Engineer: The target is pyrroline-5-carboxylate reductase from Flavobacteriaceae, possibly a single domain of it: MKVLVIGAGNMGLTYAEGMSKSKLLKKKNIMVLDKSEEKLQALHKIAHFDAFDALEDCVPKADIIFVAVKPYHAEDVFKSIQALVKPQQIIISIMQV

The starting design is a 63-residue minibinder: GYRIRPAPGYKDLFDEIPKKQQKKPREMLDHPLKVAREDGLKPEVVIRWRDEKNVYVFRVEIN

Predicted complex (target, then binder):
């Protein structure tokens, strides 16, 4: 089972780190996407994360997609992934309100 | 704790999802929601699911 976390802010990284410990994952590497250069550089230093900056490179590979962006970005993320998602994928949005 | 409930405007069809698929959101949410609680956060959590014919949308109610 492969997991993608969209958003590498504090919340997204906290979730990704916790999920890397799950027994459901045969590989401990979690896909994490962020467009920020600063966050991508930080992600590349974490061995159990696979860092991405393009949705089309990671969304189709995932079984579960976590959307962990700020609320004002969430609708744009949903629009961007709509053409990429497949049946049976589970999308979970986790947003501070 | 938490409860998975249908989002507004959606029917409660969670029990019609295959049981293996029902377990995936629960097992993946347990740890993130525990951490959110410990940090004093109350996130809004929505689960979107689809098969070939249907779209299912659920909210997670955090106690």
């Amino acid at each position: 089972m492969k997991v993608l976390v969209i958003g590498a802010g504090n919340m997204g990284l906290t979730y990704a780190e916790g999920m890397s410990k799950s027994k459901l994952l045969k590989k401990k590497n979690i896909m994490v996407l962020d467009k920020s250069e600063e966050k991508l550089q930080a992600l590349h230093k974490i061995a159990h994360f696979d860092a991405f900056d393009a949705l089309e490179d990671c969304v189709p590979k995932a079984d579960i997609i976590f959307v962990a962006v700020k609320p004002y970005h969430a609708e744009d993320v949903f629009k961007s992934i709509q053409a990429l998602v497949k049946p049976q994928q589970i999308i979970i949005s986790i947003m501070q309100v | 704790g938490y409860r998975i409930r249908p989002a507004p405007g959606y029917k409660d069809l969670f029990d019609e999802i295959p049981k293996k698929q029902q377990k995936k959101p629960r097992e993946m949410l347990d740890h993130p929601l525990k951490v959110a609680r410990e940090d004093g956060l109350k996130p809004e959590v929505v689960i979107r699911w689809r098969d070939e014919k249907n779209v299912y949308v659920f909210r997670v109610e955090i106690n």

What is the site like?

Analyst: A binder helix covers a largely hydrophobic target patch including Tyr15, Met19, Ile64, Phe66 and Ile92, while a binder strand pairs with target Ile91 through Met95. All structures and outcomes here are computed, not measured. Mutations are always in the binder, and the residues they contact are the target's.

Engineer: Take leucine 41 to asparagine, valine 46 to arginine and glutamate 52 to tyrosine. The originals contact Gln96, the Ser93 backbone and Pro87, respectively. Will the binder engage more strongly?

Analyst: No, far less strongly, by prediction. No reliable bound arrangement emerges, so no single mutation can be blamed.

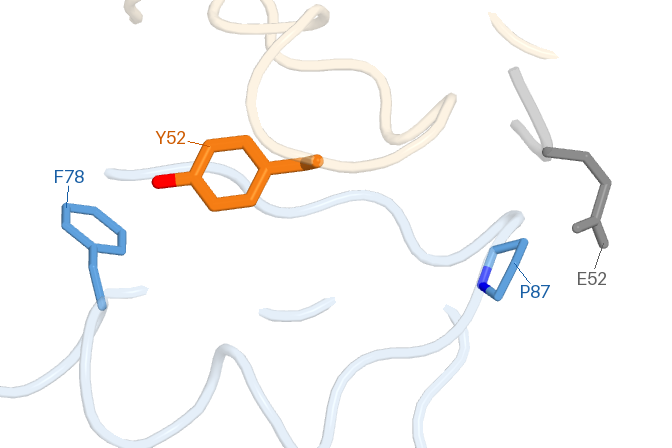
Glutamate 52 to tyrosine, overlaid on the earlier pose, with the old side chain gray, the new orange, and target Phe78 and Pro87 blue. Each close-up shows one of several predicted models, with close polar atoms joined by dashes; some don't hold up in repeat predictions, and the text doesn't count them.

Engineer: Is binding better or worse with histidine 31 to asparagine, proline 43 to valine and arginine 50 to glutamate? The originals touch Gly18, Ile94, and the Val85 and Gln88 backbones.

Analyst: Most likely neither. Valine adds Met95 while glutamate drops the Val85 hydrogen bond, perhaps an even trade.

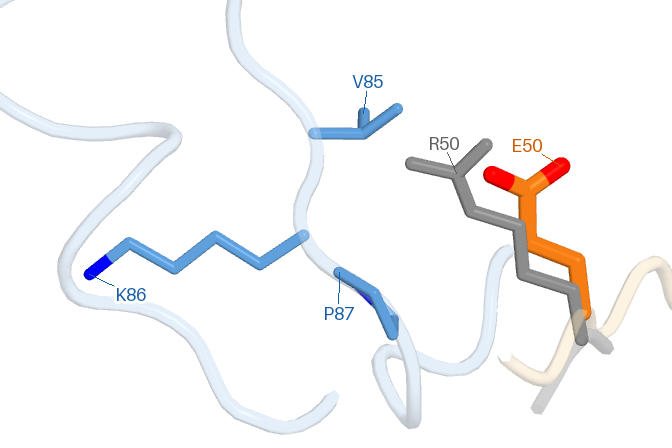
Arginine 50 to glutamate, near target Val85 and Pro87.

Engineer: Is binding lost with lysine 24 to histidine, glutamate 44 to arginine and arginine 50 to glutamate? The lysine touches Met1 and Ile90; the others bond to the Met95, Val85 and Gln88 backbones.

Analyst: Yes, predicted binding declines sharply, with no dependable complex. Glutamate 50 is tolerated in the previous variant, casting suspicion on the other two.

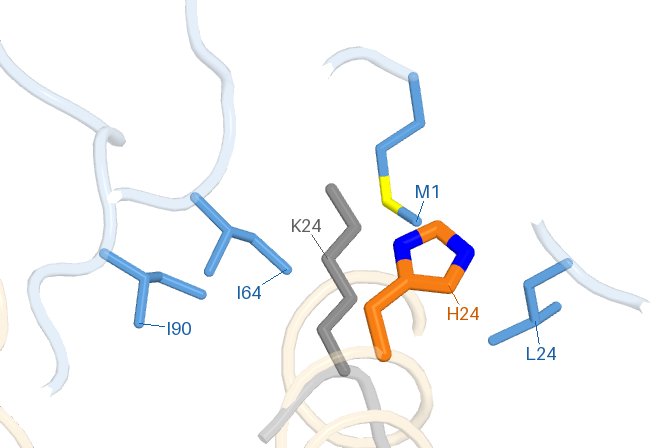
Lysine 24 to histidine, near target Met1 and Ile90.

Engineer: How would you describe the impact of alanine 36 to aspartate, arginine 48 to tyrosine and glutamate 52 to lysine? Alanine grazes Tyr15, arginine contacts Phe78, Ile91 and Ser93, and glutamate meets Pro87.

Analyst: Very negative, most likely. The binder finds no settled position; a charge beside the hydrophobic patch may contribute.

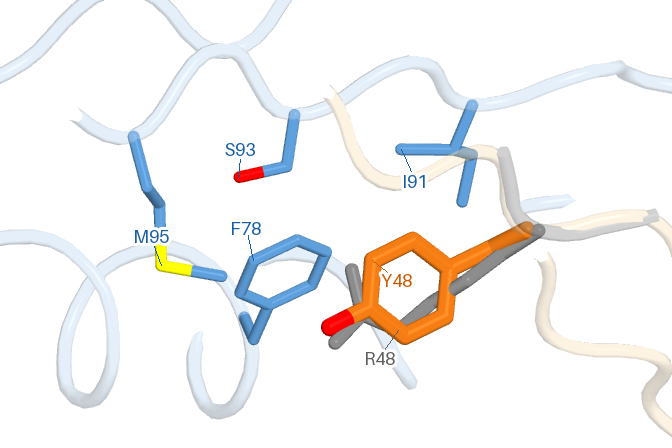
Arginine 48 to tyrosine, near target Phe78 and Ser93.

Engineer: Will leucine 29 to glutamine, arginine 48 to valine and aspartate 51 to glutamate strengthen engagement? Leucine rests on Ile92 and arginine on Phe78, while aspartate skims Pro87 and Gln88.

Analyst: No, it is predicted to weaken greatly, leaving placement uncertain. Polar glutamine may suit Ile92 poorly, and valine may fall short of Phe78.

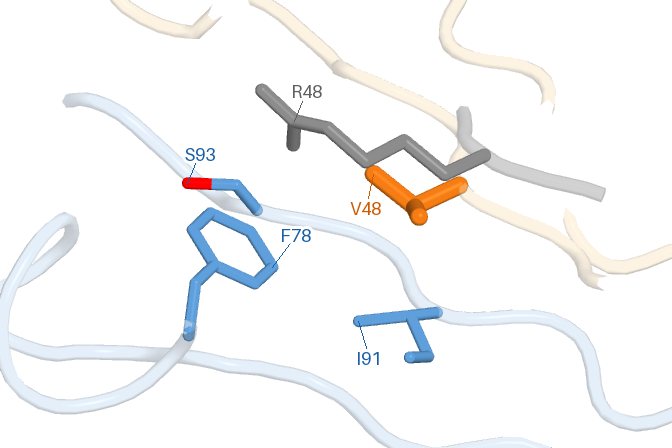
Arginine 48 to valine, near target Phe78 and Ile91.

Engineer: Better or worse with proline 43 to asparagine, valine 45 to alanine and arginine 50 to lysine? The first two cover Ile94; arginine bonds to Val85 and Gln88.

Analyst: Much worse, most likely, with no convincing fit. Stripping nonpolar cover from Ile94 is a plausible cause.

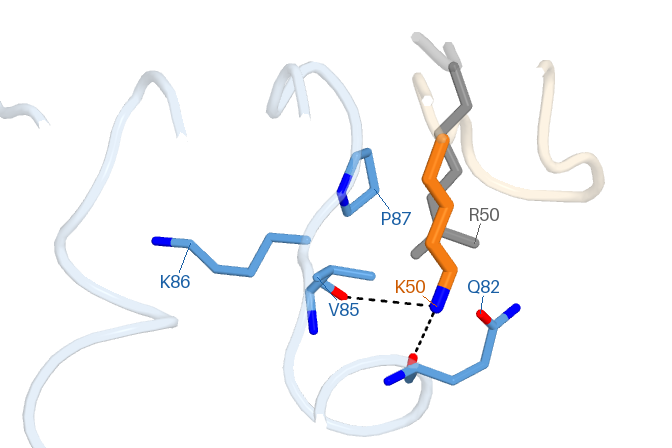
Arginine 50 to lysine, near target Val85 and Pro87.

Engineer: Is binding lost with histidine 31 to leucine, proline 32 to isoleucine and tryptophan 49 to phenylalanine? They start against Gly18, Tyr15 and Ile90.

Analyst: No, a large gain is predicted, making this the current lead. Leucine reaches Met19, Ser22 and Leu25; isoleucine spans Tyr15, Phe66, Ile92 and Ile94; phenylalanine keeps Ile90. Fuller hydrophobic packing probably helps, as may removing a proline from the helix.

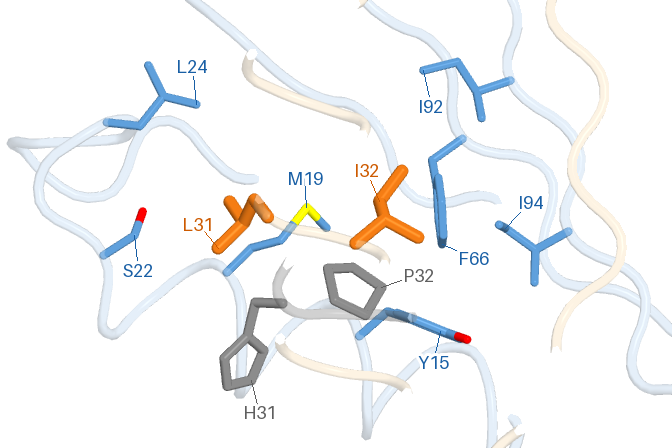
Proline 32 to isoleucine and histidine 31 to leucine, near target Tyr15, Met19 and Phe66.

Engineer: On that lead, what is the impact of lysine 42 to arginine, isoleucine 47 to threonine and arginine 50 to lysine? The originals contact the Val97 backbone, Ile92 and Pro87.

Analyst: Strongly negative, most likely, with no trustworthy complex. Threonine may be too small and polar for Ile92, though lysine 50 also recurs from another poor variant.

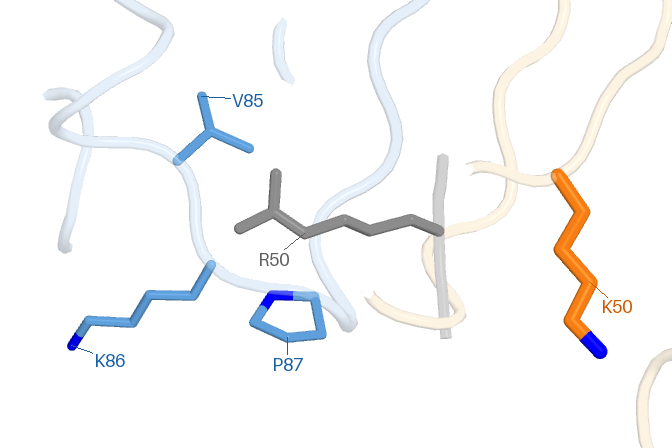
Arginine 50 to lysine, overlaid on the earlier pose near target Val85 and Pro87.

Engineer: Will leucine 41 to serine, proline 43 to tryptophan and arginine 48 to valine tighten binding? Leucine touches Tyr15 and Gln96, proline Ile94, and arginine Phe78, Ile91 and Ser93.

Analyst: No, modelled binding is far weaker. Tryptophan adds contacts, including a Tyr15 hydrogen bond, but serine only brushes Gln96 and valine loses Phe78 and Ser93. Those losses may dominate.

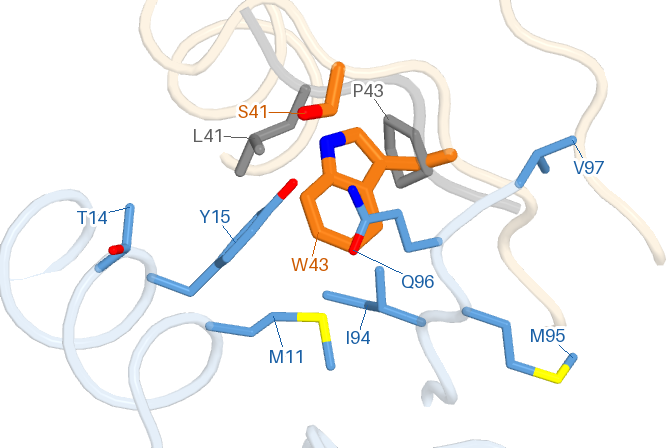
Proline 43 to tryptophan and leucine 41 to serine, near target Tyr15, Ile94 and Gln96.

Engineer: Does binding improve or worsen with alanine 36 to tryptophan, glutamate 44 to tryptophan and valine 46 to histidine? Alanine sits against Tyr15; the others pair with the Met95 and Ser93 backbones.

Analyst: It most likely worsens greatly. Pairing survives and tryptophan 44 adds Val97, but tryptophan 36 hardly meets Tyr15, and binder Ile32 loses Ile92. Bulk at 36 may disturb the helix's seating.

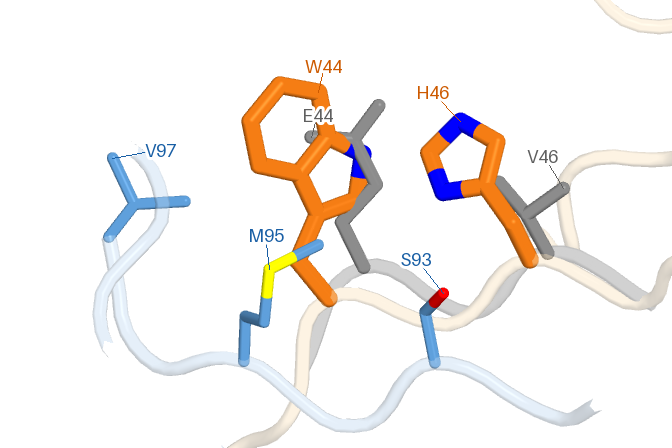
Glutamate 44 to tryptophan and valine 46 to histidine, near target Ser93, Met95 and Val97.

Engineer: Is binding lost with lysine 42 to glutamine, arginine 48 to isoleucine and arginine 50 to isoleucine? Their contacts include Val97, Phe78 and Pro87, respectively.

Analyst: No, it's predicted to be preserved, and the current lead stays. Glutamine adds a backbone bond to Gln96, while isoleucine 50 makes only glancing contact. Isoleucine 48 lies against Phe78 and Ile91, suggesting packing can replace arginine's Ser93 hydrogen bond.

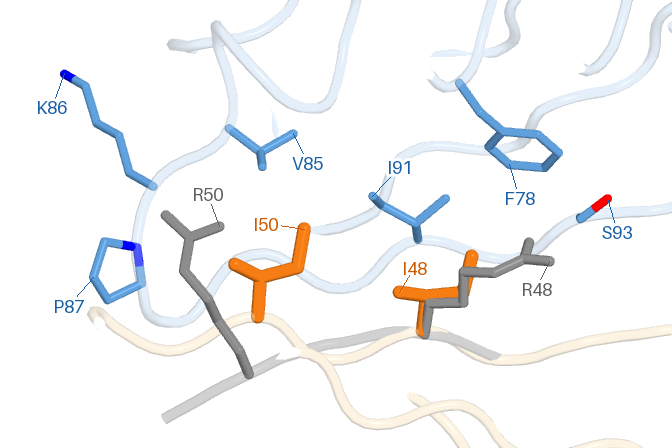
Arginines 48 and 50 to isoleucine, near target Phe78, Pro87 and Ile91.

Engineer: How would you rate leucine 31 to tyrosine, lysine 42 to proline and glutamate 44 to tyrosine? Leucine touches Met19, Ser22 and Leu25; the others pair with Val97 and Met95.

Analyst: Very negative, most likely, with no clear docking. Tyrosine 31 may crowd its site, and proline may distort the backbone entering the strand.

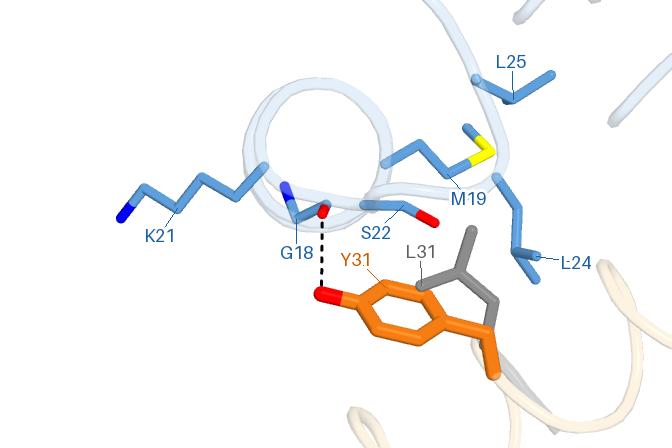
Leucine 31 to tyrosine, near target Met19, Ser22 and Leu25.

Engineer: Will isoleucine 32 to glutamate, valine 35 to arginine and glutamate 44 to methionine strengthen engagement? Isoleucine covers the Phe66 patch, valine meets Thr14, Tyr15 and Gly18, and glutamate pairs with Met95.

Analyst: No, far weaker binding is expected, without a credible complex. Burying charges in the hydrophobic patch is the likely cost.

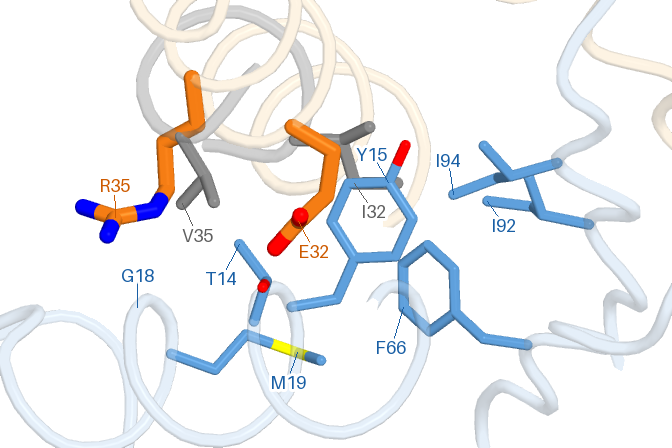
Isoleucine 32 to glutamate and valine 35 to arginine, near target Tyr15 and Phe66.

Engineer: Better or worse with lysine 24 to valine, alanine 36 to tyrosine and proline 43 to alanine? Lysine touches Met1 and forms a salt bridge with Asp63; the others meet Tyr15 and Ile94.

Analyst: Worse, most likely. Valine adds Ile64 and Ile90 but forfeits the bridge, while the other two scarcely touch the target. Any of those losses could matter.

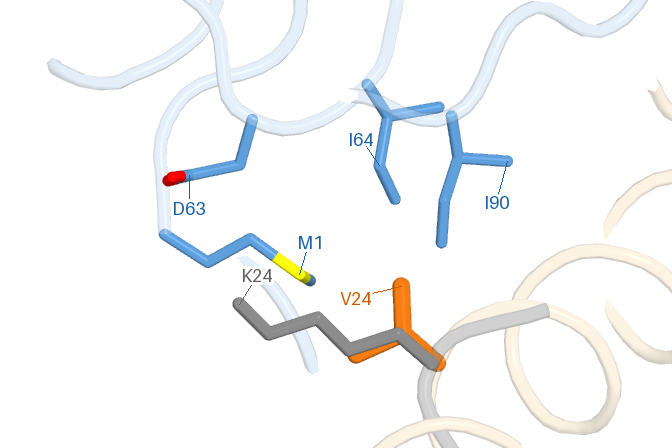
Lysine 24 to valine, near target Asp63, Ile64 and Ile90.

Engineer: Is binding lost with methionine 28 to phenylalanine, valine 35 to isoleucine and aspartate 39 to lysine? Methionine touches Met19, Ile64 and Ile92; valine Thr14, Tyr15 and Gly18; aspartate Thr14.

Analyst: No, predicted binding rises greatly, and this becomes the current lead. Phenylalanine adds Val3 and Phe66, isoleucine trades Thr14 for Met19, and lysine keeps Thr14. The larger nonpolar side chains probably fill the patch better.

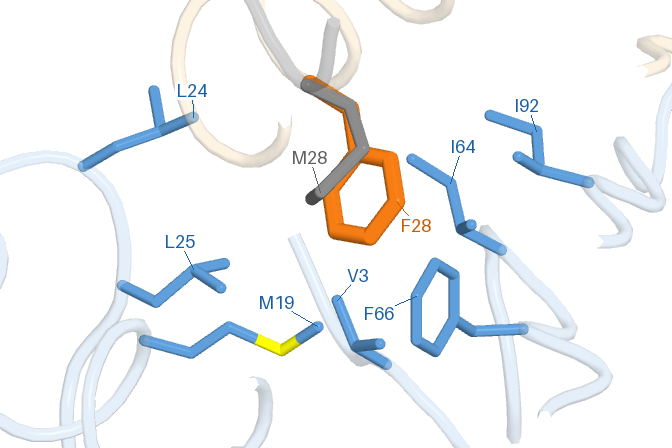
Methionine 28 to phenylalanine, near target Val3, Met19 and Phe66.

Engineer: What is the impact of lysine 42 to proline, glutamate 44 to arginine and valine 46 to isoleucine? Lysine grazes Gln96 and Val97, glutamate contacts Met95 and Val97, and valine pairs with Ser93.

Analyst: Strongly negative, most likely. None of the three holds a lasting contact, suggesting this stretch peels away. Proline 42 and arginine 44 each appear in another poor variant, but neither is isolated.

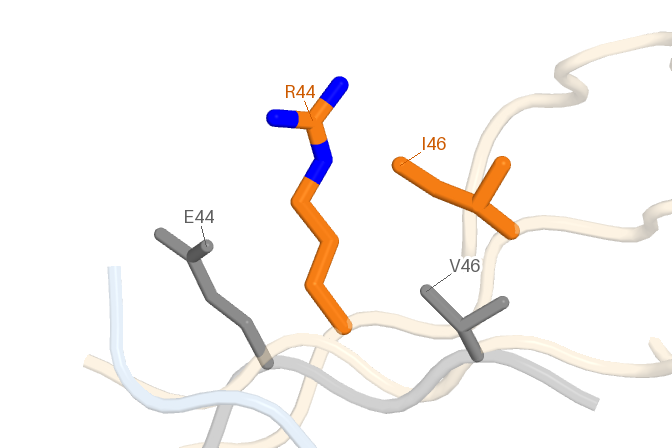
Glutamate 44 to arginine and valine 46 to isoleucine, with the old binder overlaid on the new pose.

Engineer: Will proline 25 to isoleucine, proline 43 to leucine and valine 46 to histidine strengthen engagement? They contact Ile90, Ile94 and the Ser93 backbone.

Analyst: Yes, stronger binding is predicted, making this the current lead. Those contacts persist, and leucine adds Tyr15 and Gln96. That reach may help, as may replacing prolines in the helix and strand.

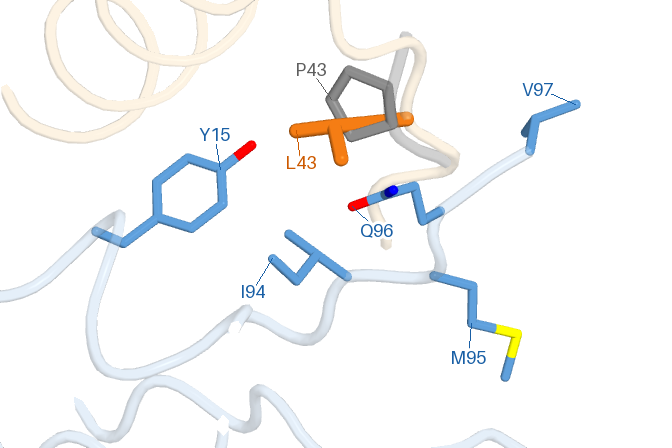
Proline 43 to leucine, near target Tyr15, Ile94 and Gln96.

Engineer: Better or worse with glutamine 21 to threonine, phenylalanine 49 to glutamine and arginine 50 to leucine? They rest on Ile90, Gln88 and Pro87, with arginine also bonding to Val85 and Gln88.

Analyst: Worse, most likely. Threonine keeps Ile90, glutamine bonds to Pro87, and leucine touches Gln82, Val85 and Ile91. Position 50's hydrogen bonds vanish, but it tolerates other replacements, so the cause is unclear.

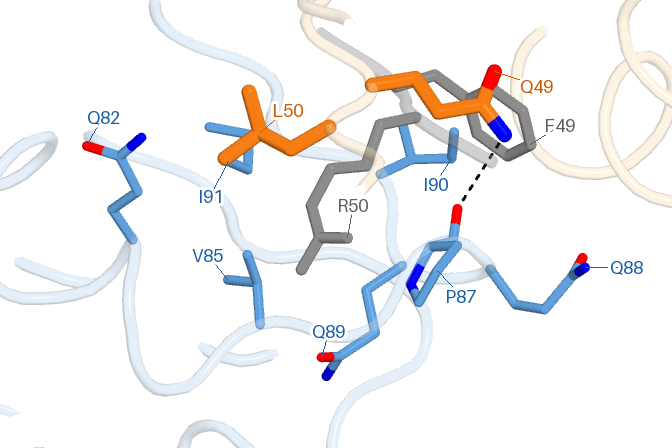
Arginine 50 to leucine and phenylalanine 49 to glutamine, near target Val85, Pro87 and Ile90.

Engineer: Is binding lost with glutamate 27 to tryptophan, glutamate 44 to glycine and histidine 46 to threonine? The first touches Leu24, the second Met95 and Val97, the third Ser93.

Analyst: No, it's expected to hold, and the current lead stays. Tryptophan adds Met1 and Leu25; glycine loses Val97. Both strand positions keep their backbone bonds, which may explain the tolerance.

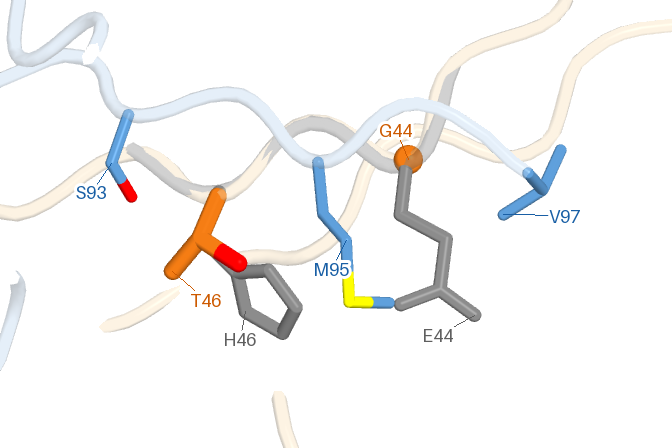
Glutamate 44 to glycine and histidine 46 to threonine, near target Ser93 and Met95.

Engineer: Which design ranks best overall?

Analyst: The current lead, predicted to bind far better than the start. It carries binder Ile25, Phe28, Leu31, Ile32, Ile35, Lys39, Leu43, His46 and Phe49: GYRIRPAPGYKDLFDEIPKKQQKKIREFLDLILKIAREKGLKLEVHIRFRDEKNVYVFRVEIN

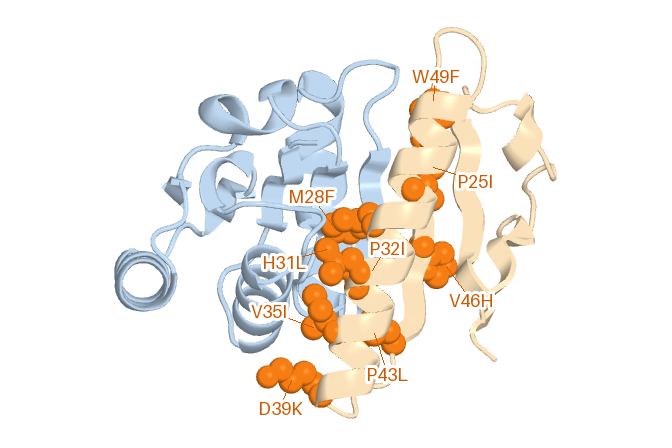
The final complex, with the target pale blue, the binder pale orange and side chains differing from the start as orange spheres.

Engineer: What does this target want from a binder?

Analyst: The predictions favor a hydrophobic helix face: an aromatic at binder position 28 and branched aliphatics at 31, 32 and 35, covering target Tyr15, Met19 and Phe66. They also favor a small residue at 36 and lysine at 24, beside target Asp63.

Along the binder strand, they favor intact backbone pairing at 44, 46 and 48, nonpolar side chains at 43, 45 and 47 over target Ile94 and Ile92, and enough reach at 48 to meet target Phe78. Leucine suits the loop at 41.

Because the mutations come in groups, each preference is an inference, but the predictions argue against charges in the hydrophobic patch, bulk at 36, proline at 42, and polar replacements for binder Leu29, Leu41 or Ile47.